Engineer: This site, on a thioredoxin domain-containing protein from Aeromonadaceae, mixes acidic side chains and exposed backbone with hydrophobic patches. How does a nanobody satisfy the polar groups while covering the greasy ones?

The target sequence is: MSRLKRLLGYALLMFMVMTAVDLWRSRDLPASAEVLGTLTTLDGNTVDLAAQSRQEPVLLYVWASWCGVCRLVSPMVNLVPGTVMSIAIASGSDQKVAAYMAGKGHDFEVINDADNRLARRLGIGVTPTLMVVHQGELKLATTGFTTLPGMLLRRWLVRIGD

The starting nanobody is: QVQLVESGGGSVQAGGSLRLSCAASGNTDDINAMGWFRQAPGKEREGVAALRIRYGATYYADSVKGRFTVSLDNAKNTVYLQMNSLKPEDTALYYCAARDKGYYRRPRFAEDYDYWGQGTQVTVSA

Predicted structure:
Amino acid sequence: MSRLKRLLGYALLMFMVMTAVDLWRSRDLPASAEVLGTLTTLDGNTVDLAAQSRQEPVLLYVWASWCGVCRLVSPMVNLVPGTVMSIAIASGSDQKVAAYMAGKGHDFEVINDADNRLARRLGIGVTPTLMVVHQGELKLATTGFTTLPGMLLRRWLVRIGD
Amino acid sequence: QVQLVESGGGSVQAGGSLRLSCAASGNTDDINAMGWFRQAPGKEREGVAALRIRYGATYYADSVKGRFTVSLDNAKNTVYLQMNSLKPEDTALYYCAARDKGYYRRPRFAEDYDYWGQGTQVTVSA
Repeated sequence: MSRLKRLLGYALLMFMVMTAVDLWRSRDLPASAEVLGTLTTLDGNTVDLAAQSRQEPVLLYVWASWCGVCRLVSPMVNLVPGTVMSIAIASGSDQKVAAYMAGKGHDFEVINDADNRLARRLGIGVTPTLMVVHQGELKLATTGFTTLPGMLLRRWLVRIGD
Repeated sequence: QVQLVESGGGSVQAGGSLRLSCAASGNTDDINAMGWFRQAPGKEREGVAALRIRYGATYYADSVKGRFTVSLDNAKNTVYLQMNSLKPEDTALYYCAARDKGYYRRPRFAEDYDYWGQGTQVTVSA
């Protein structure tokens, strides 16, 4: 009994610390996705994330090819069904990013941010970063390692706030 | 409107090779991916190989990696599937598919493709 209560206490503390770290790391995140404007994906699609997020939530994943934790997170993002958009920061040319993703078998959509202009507009200093774009707003951001259930839960939770 | 015509199917002994072709015609300007899918009797359709046209990125099912190669000849609007080291489990009806530009579409998922060919049979005997 006391060992179980201690384990539950440690789990709760870890959850609270991780939540606090997420909130601190995302404190400079702008509330509006309008800051991104109209963007072009590597497939040549033009996209307005704020506008699209008013139809359904968009999971937004910010990553880099040199990012060690992203090697663990990107395969899980690749399994997320439905509306996923990503931004590759500081990962080289369009050709390099396309080749990197194909070599890893990752086929989610990507916007290449070779010079970090989009990262600076978002106030993002850490990869990986995951968030949900919903109703033109950036919500439920987390940095570092996260899991497939965590990604799906975040996208689902924003609908409840409707 | 895009029409896809597959060819090159047939029967081959295990360990052999075949090359499938898929010629695309019509309004192909908005096509941004092409792929190959297969369906064996009693099984669901599965992705085999796909190609994103803009940068030539290729994707393969784990079961065919190292044996199959997808390629594109833009001059002929034709995608190829070179199948080497064929196994009896590769026996299936092979479909060519093409996809228009669109958001949140992935090359490996059949539901993300807009145009489909009639299929060409590949039979690999032991």

Analyst: Every structure and outcome here is computed rather than measured. Numbering runs sequentially along each chain, without an antibody scheme. Initially, the binder's CDR2 lies against target D43 and the helix carrying D94 and A98, while CDR3 reaches from target N45 across M85 to N78 and D107.

Engineer: Each round edits the baseline, the best design so far. What comes of R54A, Y104D and R108H?

Analyst: That variant is expected to be a much weaker binder, with no reliable placement on the target. Binder R54 lay against target D43, Y104 covered V58 and M85, and R108 paired with D107. Stripping positive charge and putting an acid on a hydrophobic patch could both hurt.

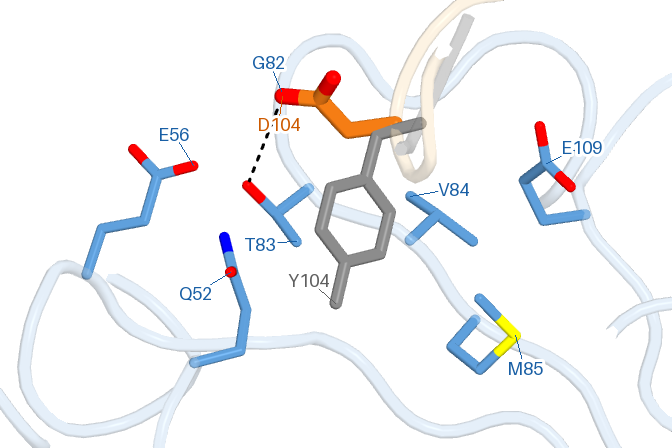
Y104D is shown near target Q52, T83, V84 and M85, with the old side chain gray, the new one orange and target residues blue. Only one of the repeated predictions is pictured each time, with dashes for its possible hydrogen bonds; the text follows the consensus of the predictions, so the two can differ.

Engineer: And Y55L, Y103P and R106S?

Analyst: Much weaker binding is predicted, with no dependable pose. Binder Y55 hydrogen-bonded to target D94, Y103 lay along N45 to V47, and R106 formed a salt bridge with D107. With all changed together, none can be singled out.

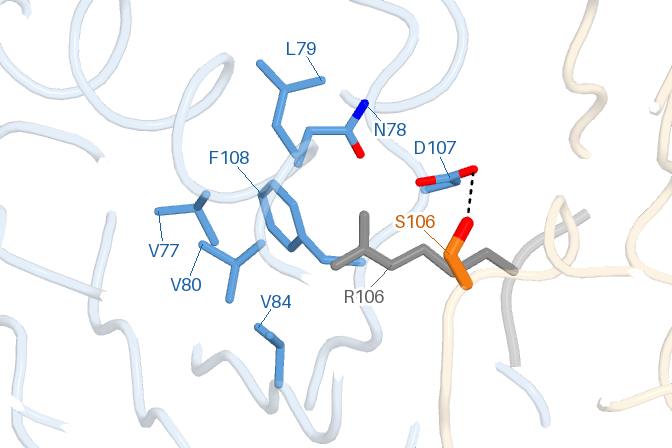
R106S is shown with target N78, V80, D107 and F108.

Engineer: What about Y103F alone, in CDR3?

Analyst: It is expected to be a weaker binder. The ring still rests on target N45, T46 and V47, but loses the Q52 contact and the hydrogen bond to T46's backbone. That suggests the tyrosine hydroxyl matters.

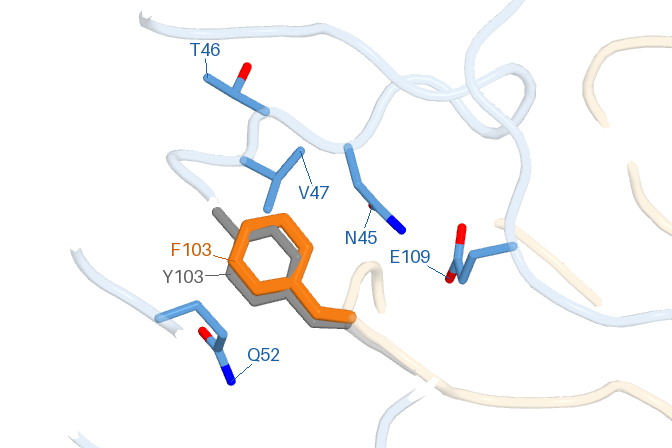
Y103F is shown with target N45, T46, V47 and Q52.

Engineer: How do N32Y, Y103S and Y104M fare?

Analyst: The prediction is a weaker binder. Binder Y32 settles against target D43, but S103 only grazes the surface, and M104 keeps some hydrophobic contact without tyrosine's hydrogen bonds to Q52 and E109. Binder R99 also loses its salt bridge to D43. Losing the CDR3 rings is a plausible cause.

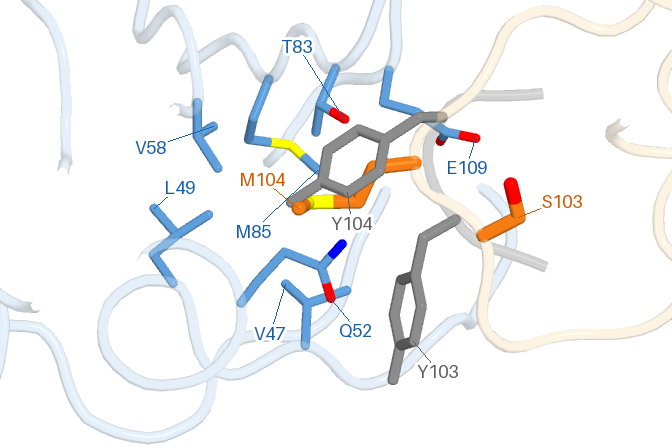
Y104M and Y103S are shown with target V47, Q52, T83 and M85.

Engineer: What does R106E do?

Analyst: It should bind much more weakly, and no convincing complex emerges. The arginine paired with target D107 and hydrogen-bonded to the backbone of N78 and V80. Glutamate cannot donate those bonds and would probably repel D107.

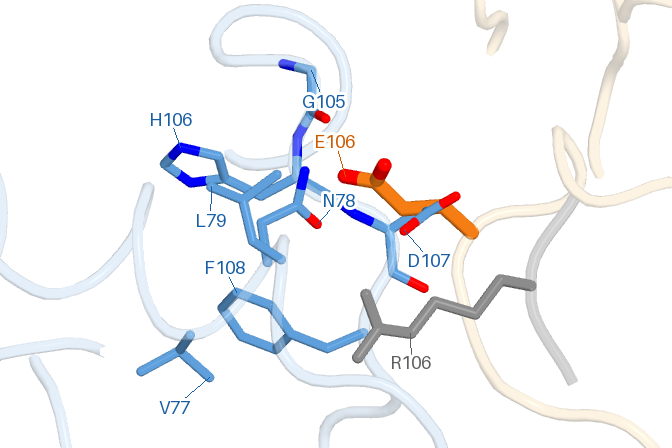
R106E is laid onto the baseline's pose beside target N78, D107 and F108.

Engineer: And next door, P107D?

Analyst: This one is expected to be a stronger binder and becomes the baseline. Proline simply rested on target D107, whereas the binder's new aspartate adds a backbone hydrogen bond to it. Proline has no backbone NH, so replacing it may be what helps. The gain comes despite neighbouring like charges and binder Y59 losing its contacts.

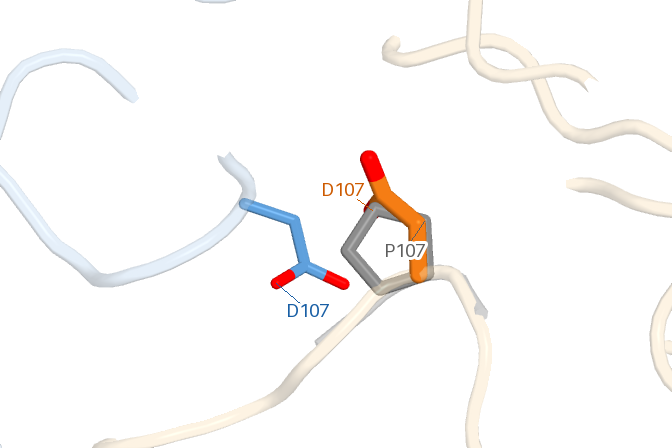
P107D is shown beside target D107.

Engineer: What about R108D?

Analyst: A much weaker binder is expected, without a credible pose. Binder R108 formed a salt bridge with target D107 and hydrogen-bonded to N78's backbone. Aspartate likely swaps that attraction for repulsion.

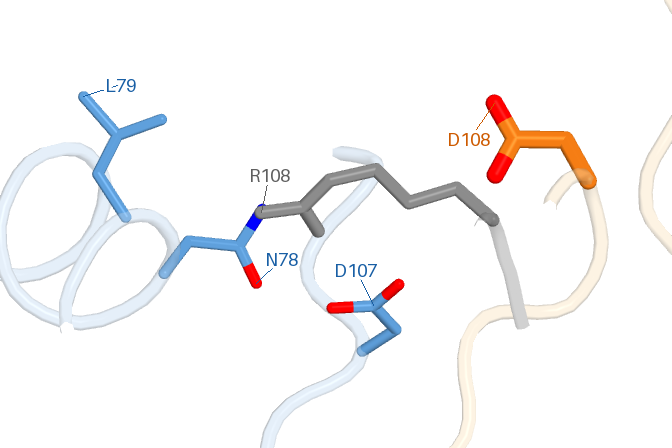
R108D is shown with target N78, L79 and D107.

Engineer: How about T58W, Y103S and D107R?

Analyst: Predicted binding is weaker. Binder W58 gains a hydrogen bond to target H106's backbone, but S103 gives up tyrosine's close fit. Binder R107 hardly meets target D107 despite its opposite charge, and several backbone hydrogen bonds nearby disappear. The edits' separate effects are unresolved.

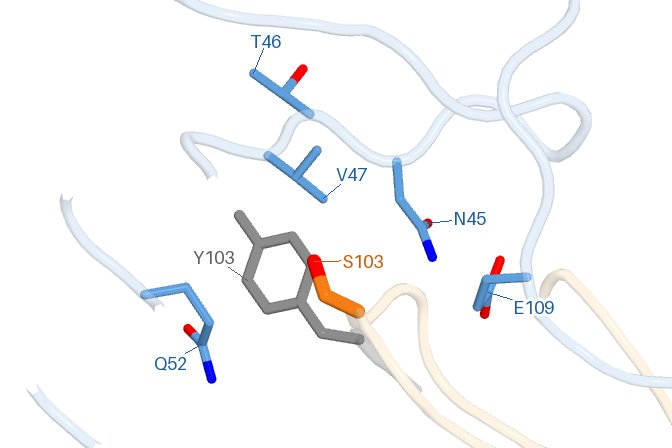
Y103S is shown with target N45, T46, V47 and Q52.

Engineer: What happens with R52Y in CDR2?

Analyst: It is expected to be a much weaker binder, and its placement is uncertain. Binder R52 linked two target loops, pairing with D43 and hydrogen-bonding to D107's backbone. Tyrosine presumably lacks the charge and donors for that job.

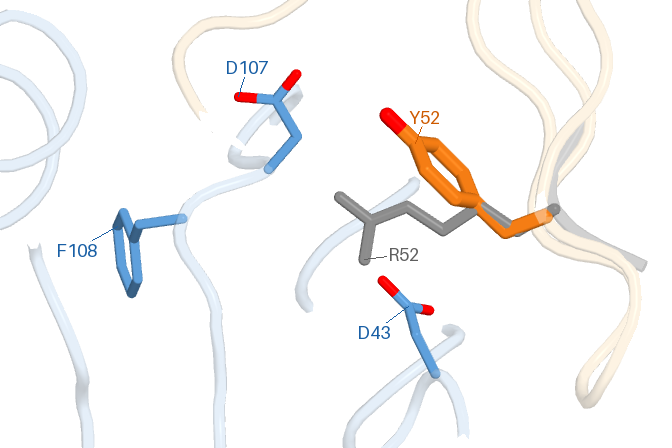
R52Y is shown with target D43, D107 and F108.

Engineer: And R99E in CDR3?

Analyst: The model points to much weaker binding. Binder R99 only brushes target D43 in this baseline, and glutamate makes no lasting contact. So small a contact change hardly explains the drop, though longer-range repulsion from D43 might.

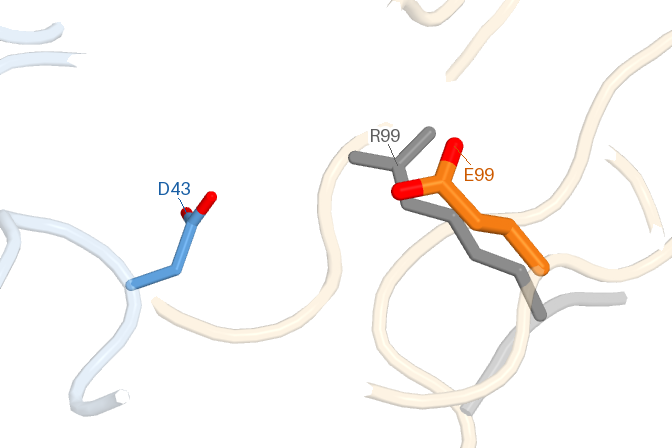
R99E is shown near target D43.

Engineer: What does N32R do in CDR1?

Analyst: It gives what is expected to be a stronger binder, and joins P107D in the baseline. Asparagine only skimmed target D43 and N45. Arginine lies against D43 and hydrogen-bonds to N45 and the backbone of D43 and G44. Its reach and donors seem to suit this acidic turn.

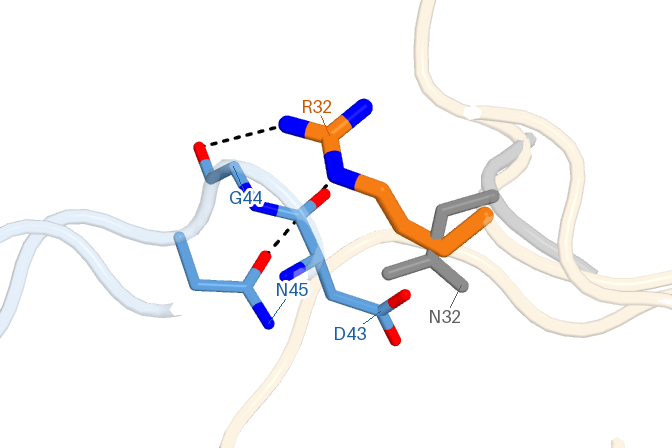
N32R is shown with target D43, G44 and N45.

Engineer: How do I53V, Y55L and R99D compare?

Analyst: They yield a much weaker predicted binder, with no trustworthy pose. Binder I53 made no stable contact, Y55 lay against the target's D94 helix, and R99 was paired with D43. Given R99E, the charge reversal is a likely contributor, though it is not isolated here.

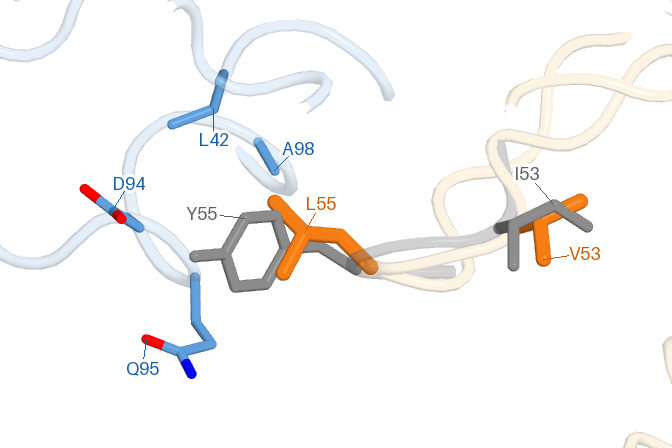
Y55L and I53V are laid onto the baseline's pose near target L42, D94, Q95 and A98.

Engineer: What about A57V in CDR2?

Analyst: Binding is expected to be much weaker. Valine sits against target A98 and A102, which alanine scarcely reached, while binder R106 gains contacts and R108 loses its bond to N78's backbone. These contacts do not explain so large a fall.

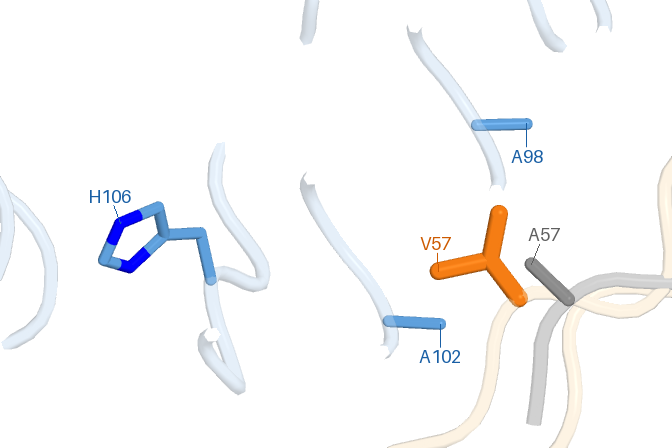
A57V is shown with target A98, A102 and H106.

Engineer: And Y104I?

Analyst: A weaker binder is predicted. Isoleucine still covers target V58, T83 and M85, but loses the hydrogen bonds to Q52 and E109. Binder R32 and R99 also lose contacts around target D43. As the methionine variant hinted, hydrophobic bulk alone seems not to replace this tyrosine.

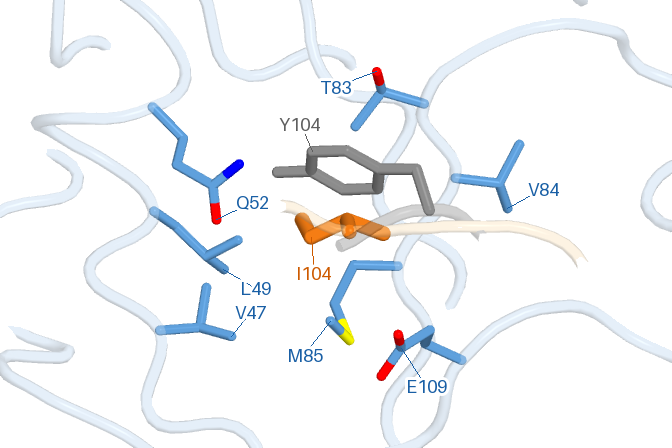
Y104I is shown with target V47, Q52, T83, M85 and E109.

Engineer: What does D107E change on the binder?

Analyst: Expected binding is about the same, so the baseline keeps aspartate. Glutamate retains both the backbone hydrogen bond to target D107 and the nearby like charge. That fits a backbone role, although the arginine variant cautions against assuming any residue will do.

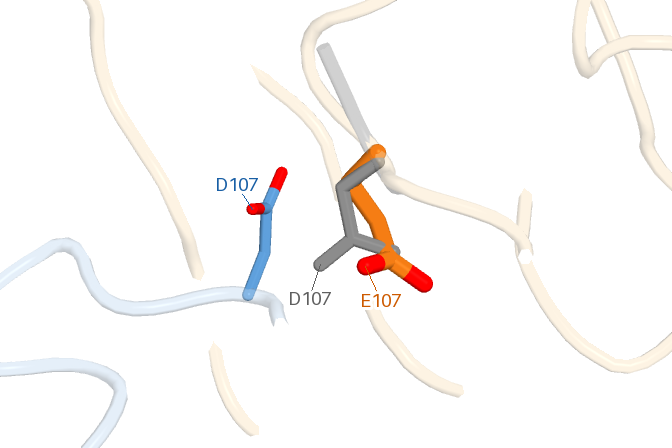
D107E is shown beside target D107.

Engineer: How does Y55K fare?

Analyst: It is expected to be a much weaker binder, with no settled pose. Tyrosine covered target L42, Q95 and A98 and hydrogen-bonded to D94. Lysine could in principle pair with D94, but its charge may sit poorly against L42 and A98.

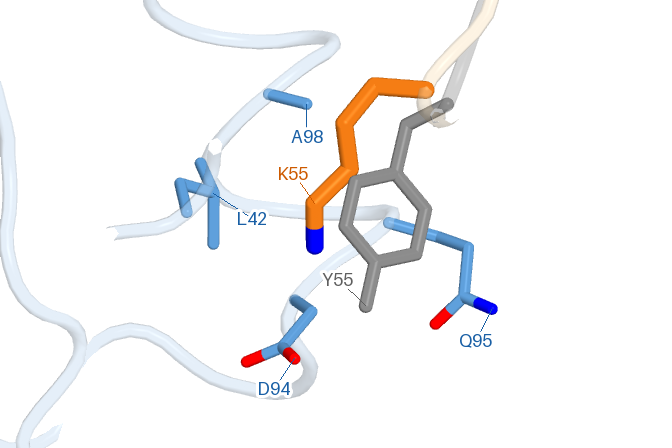
Y55K is laid onto the baseline's pose near target L42, D94, Q95 and A98.

Engineer: And Y55L with Y59W and K101P?

Analyst: This combination is expected to be a stronger binder and becomes the baseline. Binder L55 keeps contact with target L42, D94 and A98, trading the D94 hydrogen bond for a backbone one to Q95, while binder R54 gains a salt bridge with D94. W59 reaches target G105, where tyrosine had no steady contact, and P101, like lysine, only grazes N45. No edit earns sole credit, but leucine is evidently tolerated here, so the earlier Y55L losses may reflect its companions.

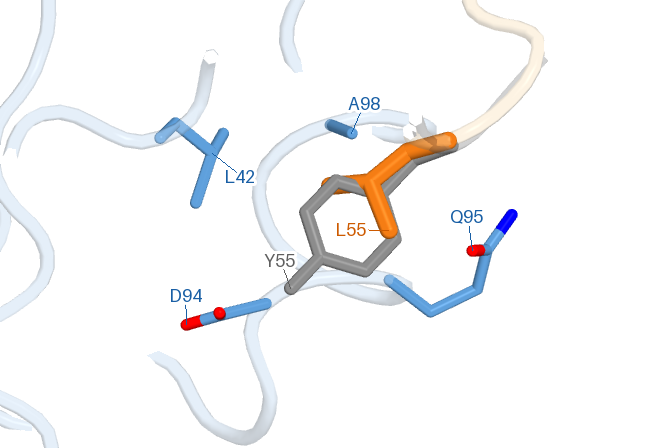
Y55L is shown with target L42, D94, Q95 and A98.

Engineer: Which design is best overall?

Analyst: That one, carrying N32R, Y55L, Y59W, K101P and P107D. It is expected to be a much stronger binder than the start, with a confidently predicted interface.

Its sequence is: QVQLVESGGGSVQAGGSLRLSCAASGNTDDIRAMGWFRQAPGKEREGVAALRIRLGATWYADSVKGRFTVSLDNAKNTVYLQMNSLKPEDTALYYCAARDPGYYRRDRFAEDYDYWGQGTQVTVSA

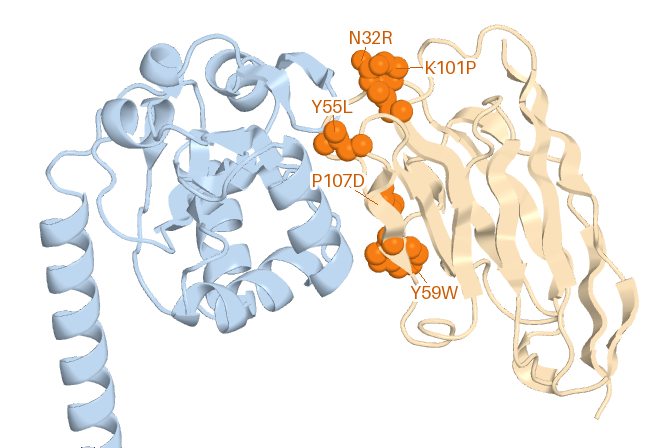
The whole final complex is shown with the target pale blue, the binder pale orange and side chains that differ from the start as orange spheres.

Engineer: So what does this target want from a binder?

Analyst: The predictions favor arginines around its acidic loops: binder R32, R52 and R99 near target D43, R54 by D43 and D94, and R106 and R108 by N78 and D107. They favor tyrosine at binder 103 and 104, combining ring contact with hydrogen bonding along target N45 to V47 and over the M85 patch. Binder 55 suits tyrosine or, alongside W59 and P101, leucine, while 107 does better with aspartate or glutamate than proline, probably through its backbone. They disfavor acids at binder 99, 106 and 108, tyrosine at 52, lysine at 55, valine at 57, and replacing the tyrosines at 103 and 104.